Designing a nanobody against a bacterial DUF3768 protein

The target is a bacterial DUF3768 domain-containing protein, and the sequence used here may be a single domain of it.

Target sequence: MQRIRIIRELNDQLRQYGIGGKVYITSGIQALEEWLGRAIITTVREFDQFDQSNDPYGEHDMGAVDVAGTKAMWKIDYYDPSITYASDDPADPQKTVRVLTIMLADEY

Starting nanobody: EVQLVESGGRLVRTGGSLRLSCAASGFTFGIIAMGWFRQAPGKEREVVAAILLRSGKPTHASFVKGRFTISRDNAKNTVYLQMNSLKPEDTAVYYCAAFVDSELNLANQFEYWGQGTQVTVSS

Predicted starting complex, target first:
């Protein structure tokens, strides 16, 4: 449980504060009207509707949002420092490049 | 004109305390978060702490371990970093930075930076 809590905290730091990783906004989101793209990004930042069905391990590593009828997804992936393979230890920031992607639901 | 102005950096002895402050002015966009970063000679810049300006919710780097506390003053767009139990390895230039909600910042990044304030901790 302490390991999962560390992962969750690092994921929340990236999503909520924009620190500790990289953020990628897909071309689908960028093509939306500016107000809608920004509303989606804000909704992802503020997302708190985690439950056992959508977040069974408690990592806060993905979610879905619906903003004004537009469905989007967000997901955090854990890579090794070369961004080639999966991280050996997502709880260790020195072994992990954490990447948040915000995308349209049909881009998932 | 957008400005972040740090103050409070100085020389202190090991075990001492110091409070840094950063005043933000000239922002026409909402500020989502403000943070403190530091860069020691020969090292890369690293996050120390950040705070969401709307909620006041803070986050701190693990290496501070309760020694440093970020806080804010809602009335003045000012954040503080209280630094206690200072160690020689805390010697660095400390930078204030702002993460803003602007059309140029779709990638959730700290876009605005102060000039830095030097903190030196002697043994």
């Amino acid at each position: 449980m302490q390991r999962i809590r560390i992962i969750r905290e690092l994921n929340d730091q990236l999503r909520q504060y924009g620190i500790g990783g990289k953020v990628y906004i897909t071309s689908g989101i960028q093509a939306l009207e500016e107000w809608l793209g920004r509303a989606i990004i804000t909704t992802v930042r503020e997302f708190d509707q985690f439950d056992q069905s959508n977040d069974p391990y408690g990592e806060h590593d993905m979610g879905a949002v619906d903003v004004a009828g537009t469905k989007a997804m967000w997901k955090i992936d854990y890579y090794d420092p070369s961004i080639t393979y999966a991280s050996d230890d997502p709880a260790d920031p020195q072994k992990t490049v954490r990447v948040l992607t915000i995308m349209l639901a049909d881009e998932y | 004109e957008v400005q972040l102005v740090e103050s409070g950096g100085r020389l202190v002895r090991t075990g001492g305390s110091l409070r840094l402050s950063c005043a933000a002015s000239g922002f026409t966009f909402g500020i989502i978060a403000m943070g403190w970063f530091r860069q020691a000679p020969g090292k890369e810049r690293e996050v120390v702490a950040a705070i969401l300006l709307r909620s006041g919710k803070p986050t701190h780097a693990s290496f501070v371990k309760g020694r440093f506390t970020i806080s804010r003053d809602n009335a003045k767009n000012t954040v503080y970093l209280q630094m206690n139990s200072l160690k020689p390895e805390d010697t660095a230039v400390y930078y204030c930075a702002a993460f803003v909600d602007s059309e140029l910042n779709l990638a959730n990044q700290f876009e605005y930076w102060g000039q830095g304030t030097q903190v030196t901790v002697s043994s």

The site takes in a helix and loop spanning target Q13 to I19, a strand carrying V23, and a helix bearing E34, R38, I41 and R45. The starting nanobody meets it mostly through its CDR2 and CDR3 loops. Residues are numbered sequentially along each chain, with no antibody numbering scheme. Every structure and outcome here is a computed prediction, and none is measured.

1. Q: In the binder's CDR3, F99 rests against target Y17 and G18, while D101 makes a salt bridge and a backbone hydrogen bond with target R38. What do F99E and D101E do together? A: They are predicted to weaken binding, so the starting design remains the incumbent, the best so far. E99 pairs with target R45, but E101 only grazes R38, and binder T59 loses its hold on target Q13. The new salt bridge apparently does not repay the losses.

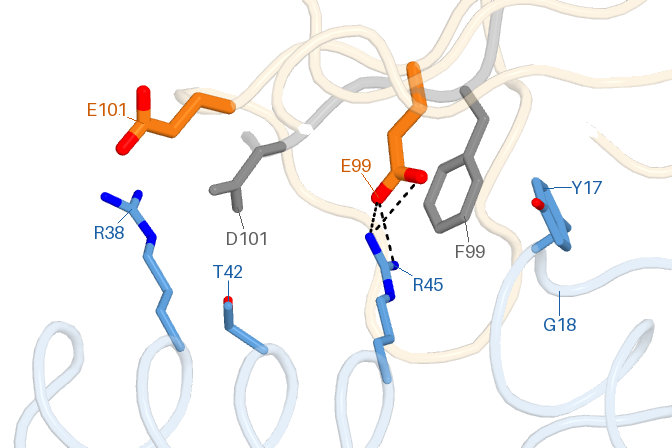
F99E and D101E near target Y17, G18, R38 and R45, with old side chains gray, new ones orange and target residues blue. These views use one predicted model apiece and draw its polar contacts as dashes; the text follows the consensus of the predictions, so the two can differ.

2. Q: Binder T59, in CDR2, hydrogen-bonds to target Q13 and lies against both Q13 and Y17. How does T59R fare? A: Predicted binding is far weaker. The candidate has no reliable placement on the target, so its contacts cannot be read. A long, charged arginine may not fit where the compact threonine sits.

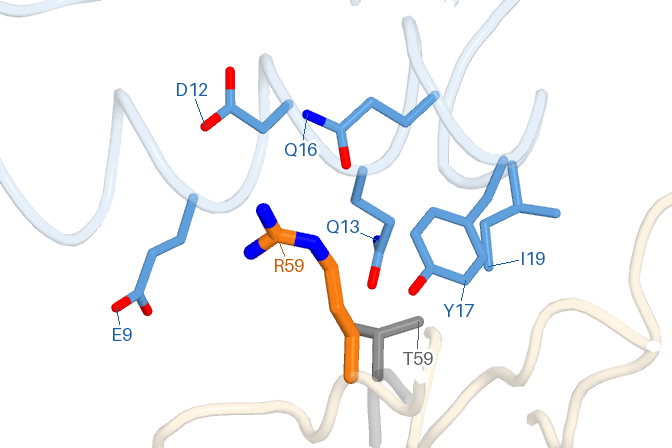
T59R with target Q13, Q16, Y17 and their neighbours.

3. Q: Binder P58, in CDR2, makes a backbone hydrogen bond to target Y17, which binder F99 also touches. What follows from P58T with F99E? A: The pair is predicted to weaken binding greatly. No dependable pose emerges, so there are no contacts to explain the loss or divide the blame.

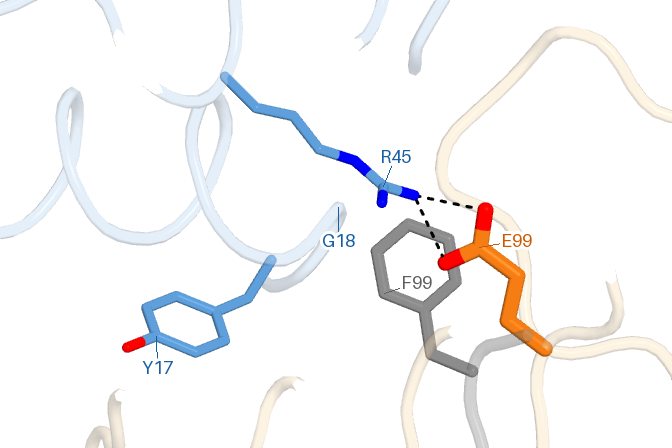
F99E beside target Y17, G18 and R45.

4. Q: Binder L106, in CDR3, leans on target I41. Does L106I matter? A: Predicted binding is essentially unchanged, and the incumbent stays. I106 only brushes target V23. Keeping a hydrophobic side chain of the same size may be enough at this stage.

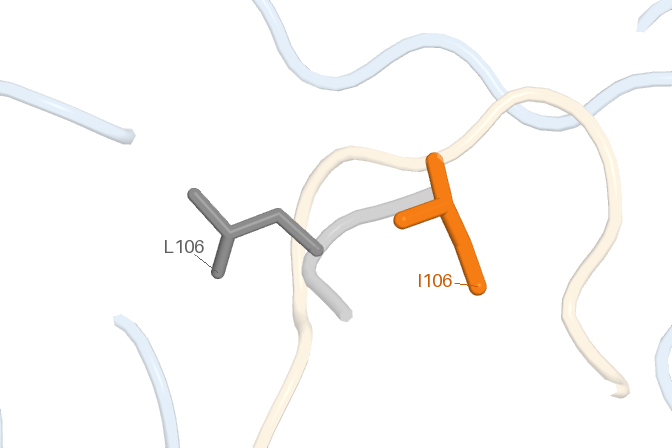
L106I, with the old binder laid onto the new pose and no target residue near enough to draw.

5. Q: T59S keeps the hydroxyl and drops a methyl group at the binder position touching target Q13 and Y17. What happens? A: A large weakening of binding is predicted. S59 still hydrogen-bonds to Q13 and touches Y17, but no longer packs against Q13, and some CDR3 contacts rearrange. With arginine also failing, threonine's particular shape seems to matter, though the small contact change hardly accounts for so large a loss.

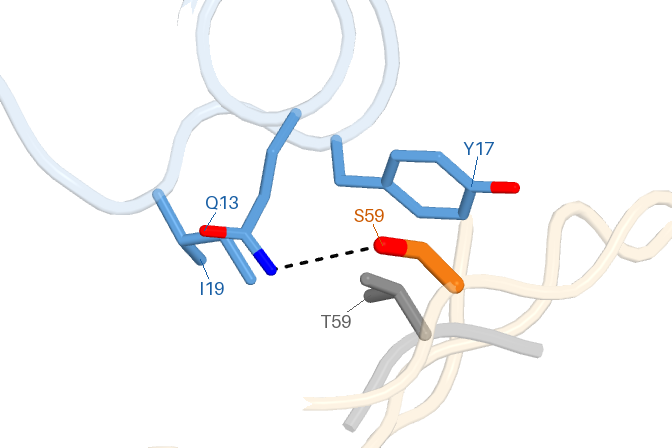
T59S among target Q13, Y17 and I19.

6. Q: Binder A107, in CDR3, scarcely reaches target V23. Suppose A107Y joins F99E and D101E, which replace residues touching target Y17, G18 and R38. What then? A: This candidate is predicted to strengthen binding and becomes the incumbent, with all three substitutions. The pose shifts. Y107 hydrogen-bonds to the backbone of target L14, R15 and G18 and nestles against G18, V23, I25, I41 and R45. Binder E99 pairs with target R45, and binder L106 gains contact with target G37 and R38. Only A107Y separates this from candidate 1, so the tyrosine earns the credit, probably because its ring fills a largely hydrophobic hollow while its hydroxyl satisfies backbone groups.

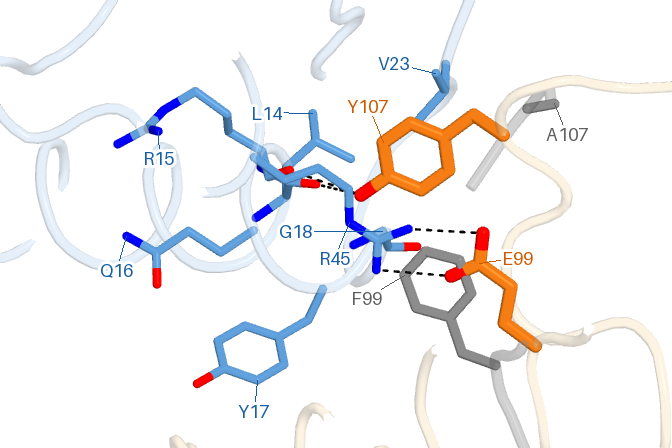
A107Y and F99E with target L14, R15, G18, V23 and R45.

7. Q: On either side of binder Y107 and its hollow, S102 makes a backbone hydrogen bond to target R38, and Q109 bonds to the backbone of target G18 and G21. What comes of S102D, Y107V and Q109E? A: Binding is predicted to weaken sharply, and no trustworthy pose is found. Valine lacks tyrosine's reach and hydroxyl, a plausible cause, but the added negative charges could also contribute.

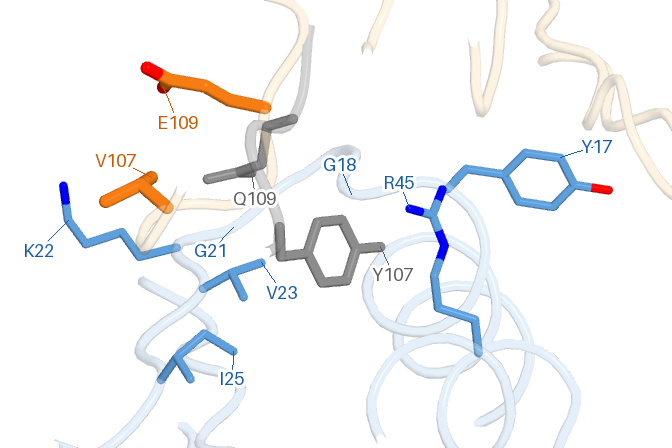
Y107V and Q109E laid onto the earlier design's pose, near target G18, G21, V23 and R45.

8. Q: Binder L106 now lies along target G37, R38 and I41. How does L106Q compare? A: It is predicted to weaken binding. Q106 makes only glancing contact with I41, although binder N105 gains hydrogen bonds to the backbone of target I29 and Q30. Given the earlier tolerance of isoleucine, this patch seems to prefer a hydrophobic partner.

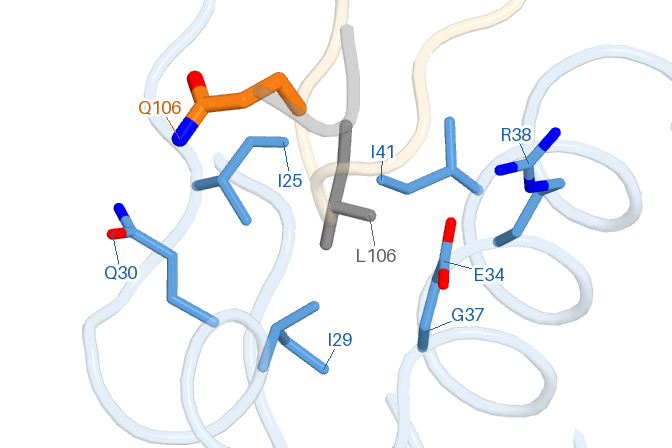
L106Q with target I29, Q30, G37, R38 and I41.

9. Q: Binder I51, in CDR2, lightly touches target Y17, and E103, in CDR3, skims target E34 and R38. What do I51W and E103W bring? A: Much weaker binding is predicted. The model cannot place the candidate with confidence. Either bulky ring might disturb its loop, but neither is tested alone.

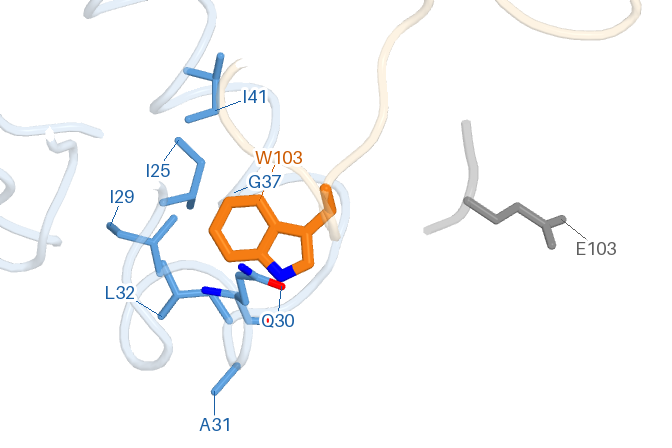
E103W laid onto the earlier design's pose, near target I29, Q30, G37 and I41.

10. Q: Binder F29, in CDR1, has no consistent contact with the target. What is the effect of F29S? A: It is predicted to weaken binding severely, leaving no settled pose. A phenylalanine here commonly tucks into a nanobody's own core, so serine may remove support for the binding loops.

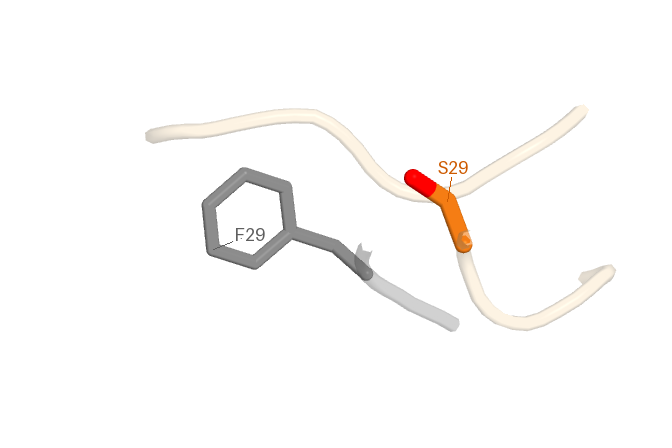
F29S, with no target residue close enough to show.

11. Q: Binder E99 pairs with target R45, S102 bonds to target R38, and Y107 occupies the hollow by target V23. What about E99L, S102D and Y107A? A: Predicted binding falls steeply. The pose moves, L99 and D102 merely graze target Y17 and R38 respectively, and A107 makes no lasting contact. Binder L106 and Q109 lose contacts too. Emptying the hollow probably matters, but its cost cannot be separated from the other changes.

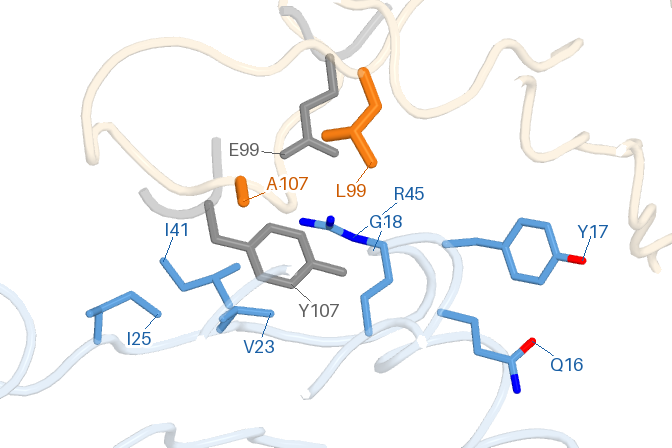
Y107A and E99L with target Y17, V23, I41 and R45.

12. Q: Binder Y107 hydrogen-bonds to the backbone of target L14, R15 and G18. What does Y107D do on its own? A: This substitution is predicted to weaken binding greatly. D107 hardly reaches target V23, binder Q109 loses contacts with target G18 and V23, and binder R54 loses its salt bridge to target E46. Aspartate is probably too short to reach that backbone and too costly to bury.

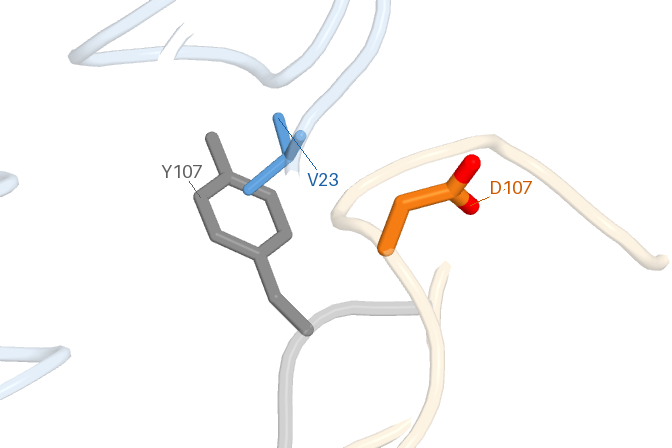
Y107D near target V23, with the old binder laid onto the new pose.

13. Q: Binder P58 has its backbone hydrogen bond to target Y17, while L104, in CDR3, makes no regular target contact. How do P58T and L104E fare? A: Stronger binding is predicted, and both enter the incumbent. T58 keeps the same bond and E104 stays off the target, so the contacts do not explain the gain. A more accommodating backbone or a more polar exposed position could be responsible.

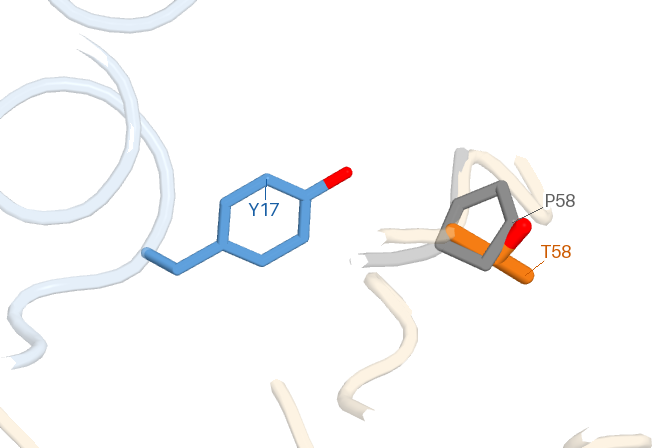
P58T beside target Y17.

14. Q: Binder N108, next to Y107 in CDR3, no longer touches the target consistently. What does N108P do? A: It is predicted to strengthen binding and is carried forward. P108 also lacks a stable contact, and a salt bridge that binder E101 has by now formed with target R38 disappears. Proline restricts the backbone, so it may hold binder Y107 and Q109 in a useful shape.

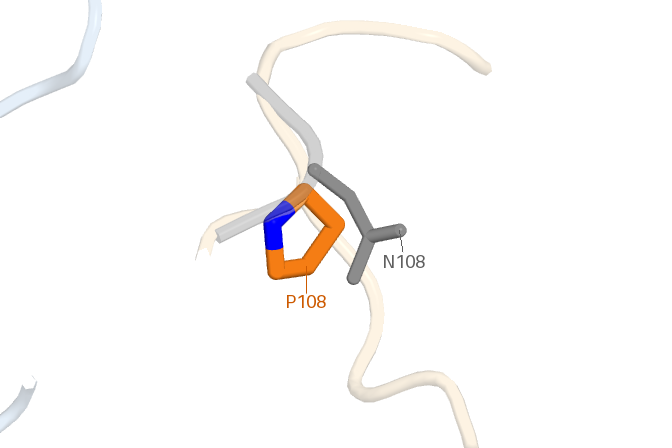
N108P, with no target residue within drawing range.

15. Q: Binder Y107 lies against target V23, I41 and R45 and bonds to the target backbone. What happens with Y107S, which has a hydroxyl but no ring? A: The prediction is weaker binding. S107 just brushes target V23 and I25, the backbone bonds vanish, and CDR2 contacts rearrange. The ring likely serves both as packing surface and as a spacer that positions the hydroxyl.

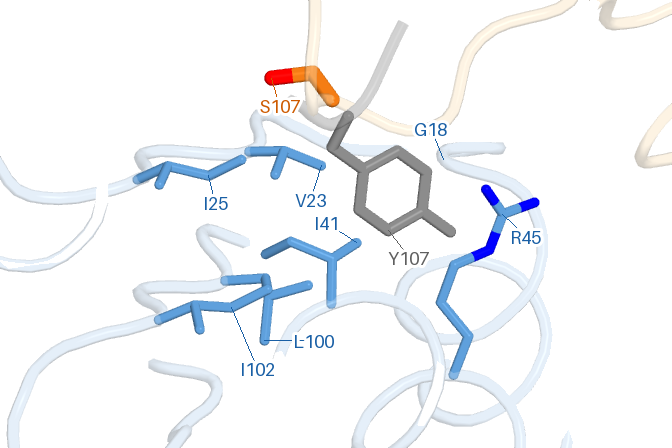
Y107S with target G18, V23, I25, I41 and R45.

16. Q: Binder T58 bonds to target Y17, Q109 bonds to the backbone of target G18 and G21, and F110, in CDR3, covers target I19. What results from T58Y, Q109N and F110V? A: Together they are predicted to weaken binding by a wide margin. In a shifted pose, Y58 skims target Y17, N109 skims target R45, and V110 has no firm contact. The shorter CDR3 side chains may fall short of the target loop, though no substitution is isolated.

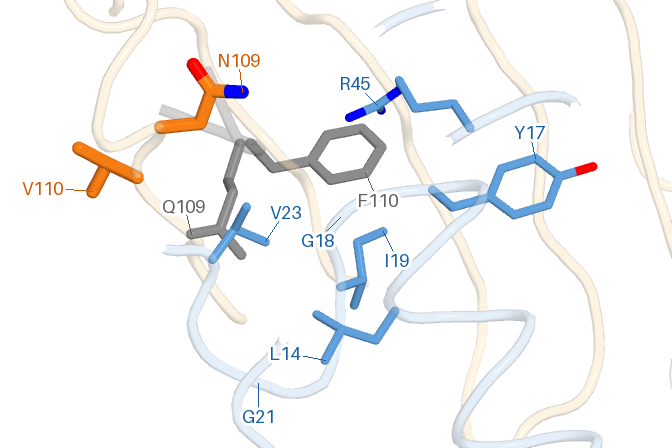
Q109N and F110V with target G18, I19, G21, V23 and R45.

17. Q: Binder E103 sits at the fringe of target E34 and R38. What does reversing its charge with E103R do? A: Binding is predicted to strengthen, making this the incumbent. R103 touches the same residues just as lightly. Relief of repulsion from target E34 is a reasonable guess, but no salt bridge appears, and the positive R38 is also nearby.

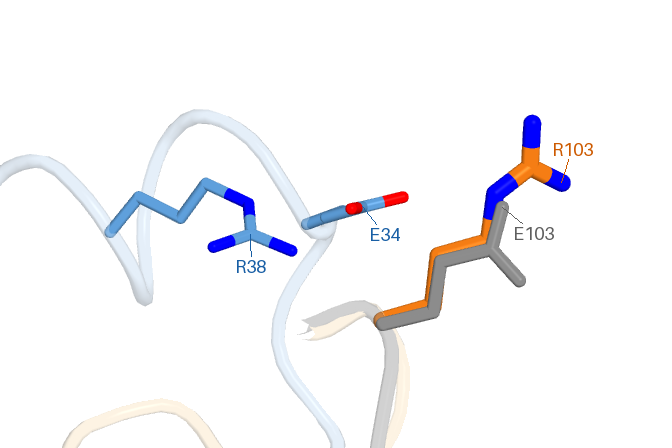
E103R near target E34 and R38.

18. Q: Binder L52, in CDR2, rests on target Y17. How does L52F compare? A: Predicted binding is much weaker. F52 lies against target R45 and E46 instead. Despite some gains elsewhere, binder K57, T58 and T59 lose their hydrogen bonds to target Q16, Y17 and Q13 respectively. The larger ring seems to pull CDR2 out of register.

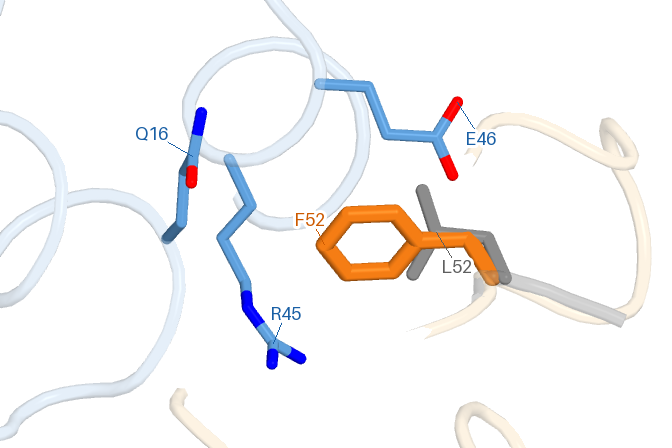
L52F with target Q16, R45 and E46, the old binder laid onto the new pose.

19. Q: Binder E99 forms a salt bridge with target R45. What follows from E99Y? A: It is predicted to weaken binding, so glutamate stays. Y99 lies against target Y17 and R45 and hydrogen-bonds to R45. With binder Y107 in place, the charge pair appears to be worth more than the added aromatic contact.

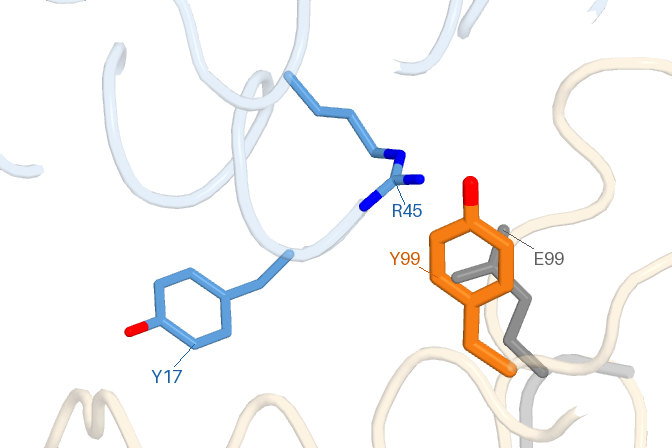
E99Y beside target Y17 and R45.

The best design overall is candidate 17, carrying P58T, F99E, D101E, E103R, L104E, A107Y and N108P. It is predicted to bind far more strongly than the starting nanobody, and its interface is modelled with confidence.

Final nanobody: EVQLVESGGRLVRTGGSLRLSCAASGFTFGIIAMGWFRQAPGKEREVVAAILLRSGKTTHASFVKGRFTISRDNAKNTVYLQMNSLKPEDTAVYYCAAEVESRENLYPQFEYWGQGTQVTVSS

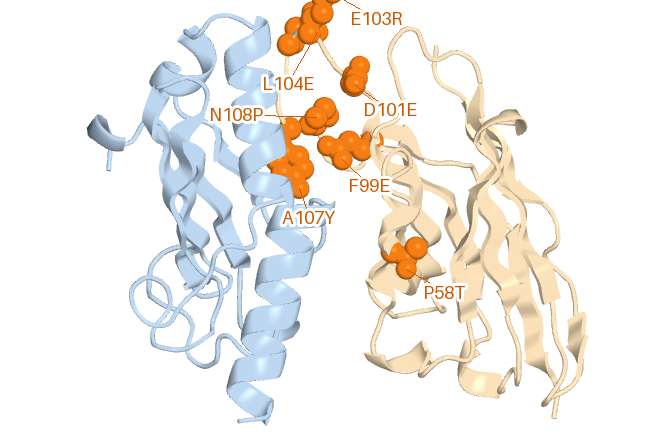
The final complex, with the target pale blue, the binder pale orange and side chains that differ from the start as orange spheres.

The predictions favor, above all, a tyrosine at binder position 107, packed among target V23, I41 and R45 and bonded to the backbone of L14, R15 and G18. Around it they favor a hydrophobic residue at 106 against the target helix, proline at 108, glutamate at 99 facing target R45, and arginine over glutamate at 103. Binder Q109 bonds to the backbone of target G18, G21 and V23, binder S102 bonds to target R38, and binder F110 joins framework F37 and V47 around target I19, though none of these is tested alone. In CDR2, they favor leucine at 52 against target Y17 and threonine at 59 bonded to target Q13.

The predictions disfavor small or acidic residues at binder position 107, polar glutamine at 106, phenylalanine at 52, and serine or arginine at 59. They also favor keeping binder F29, since a residue that makes no steady target contact may still shape the loops that do.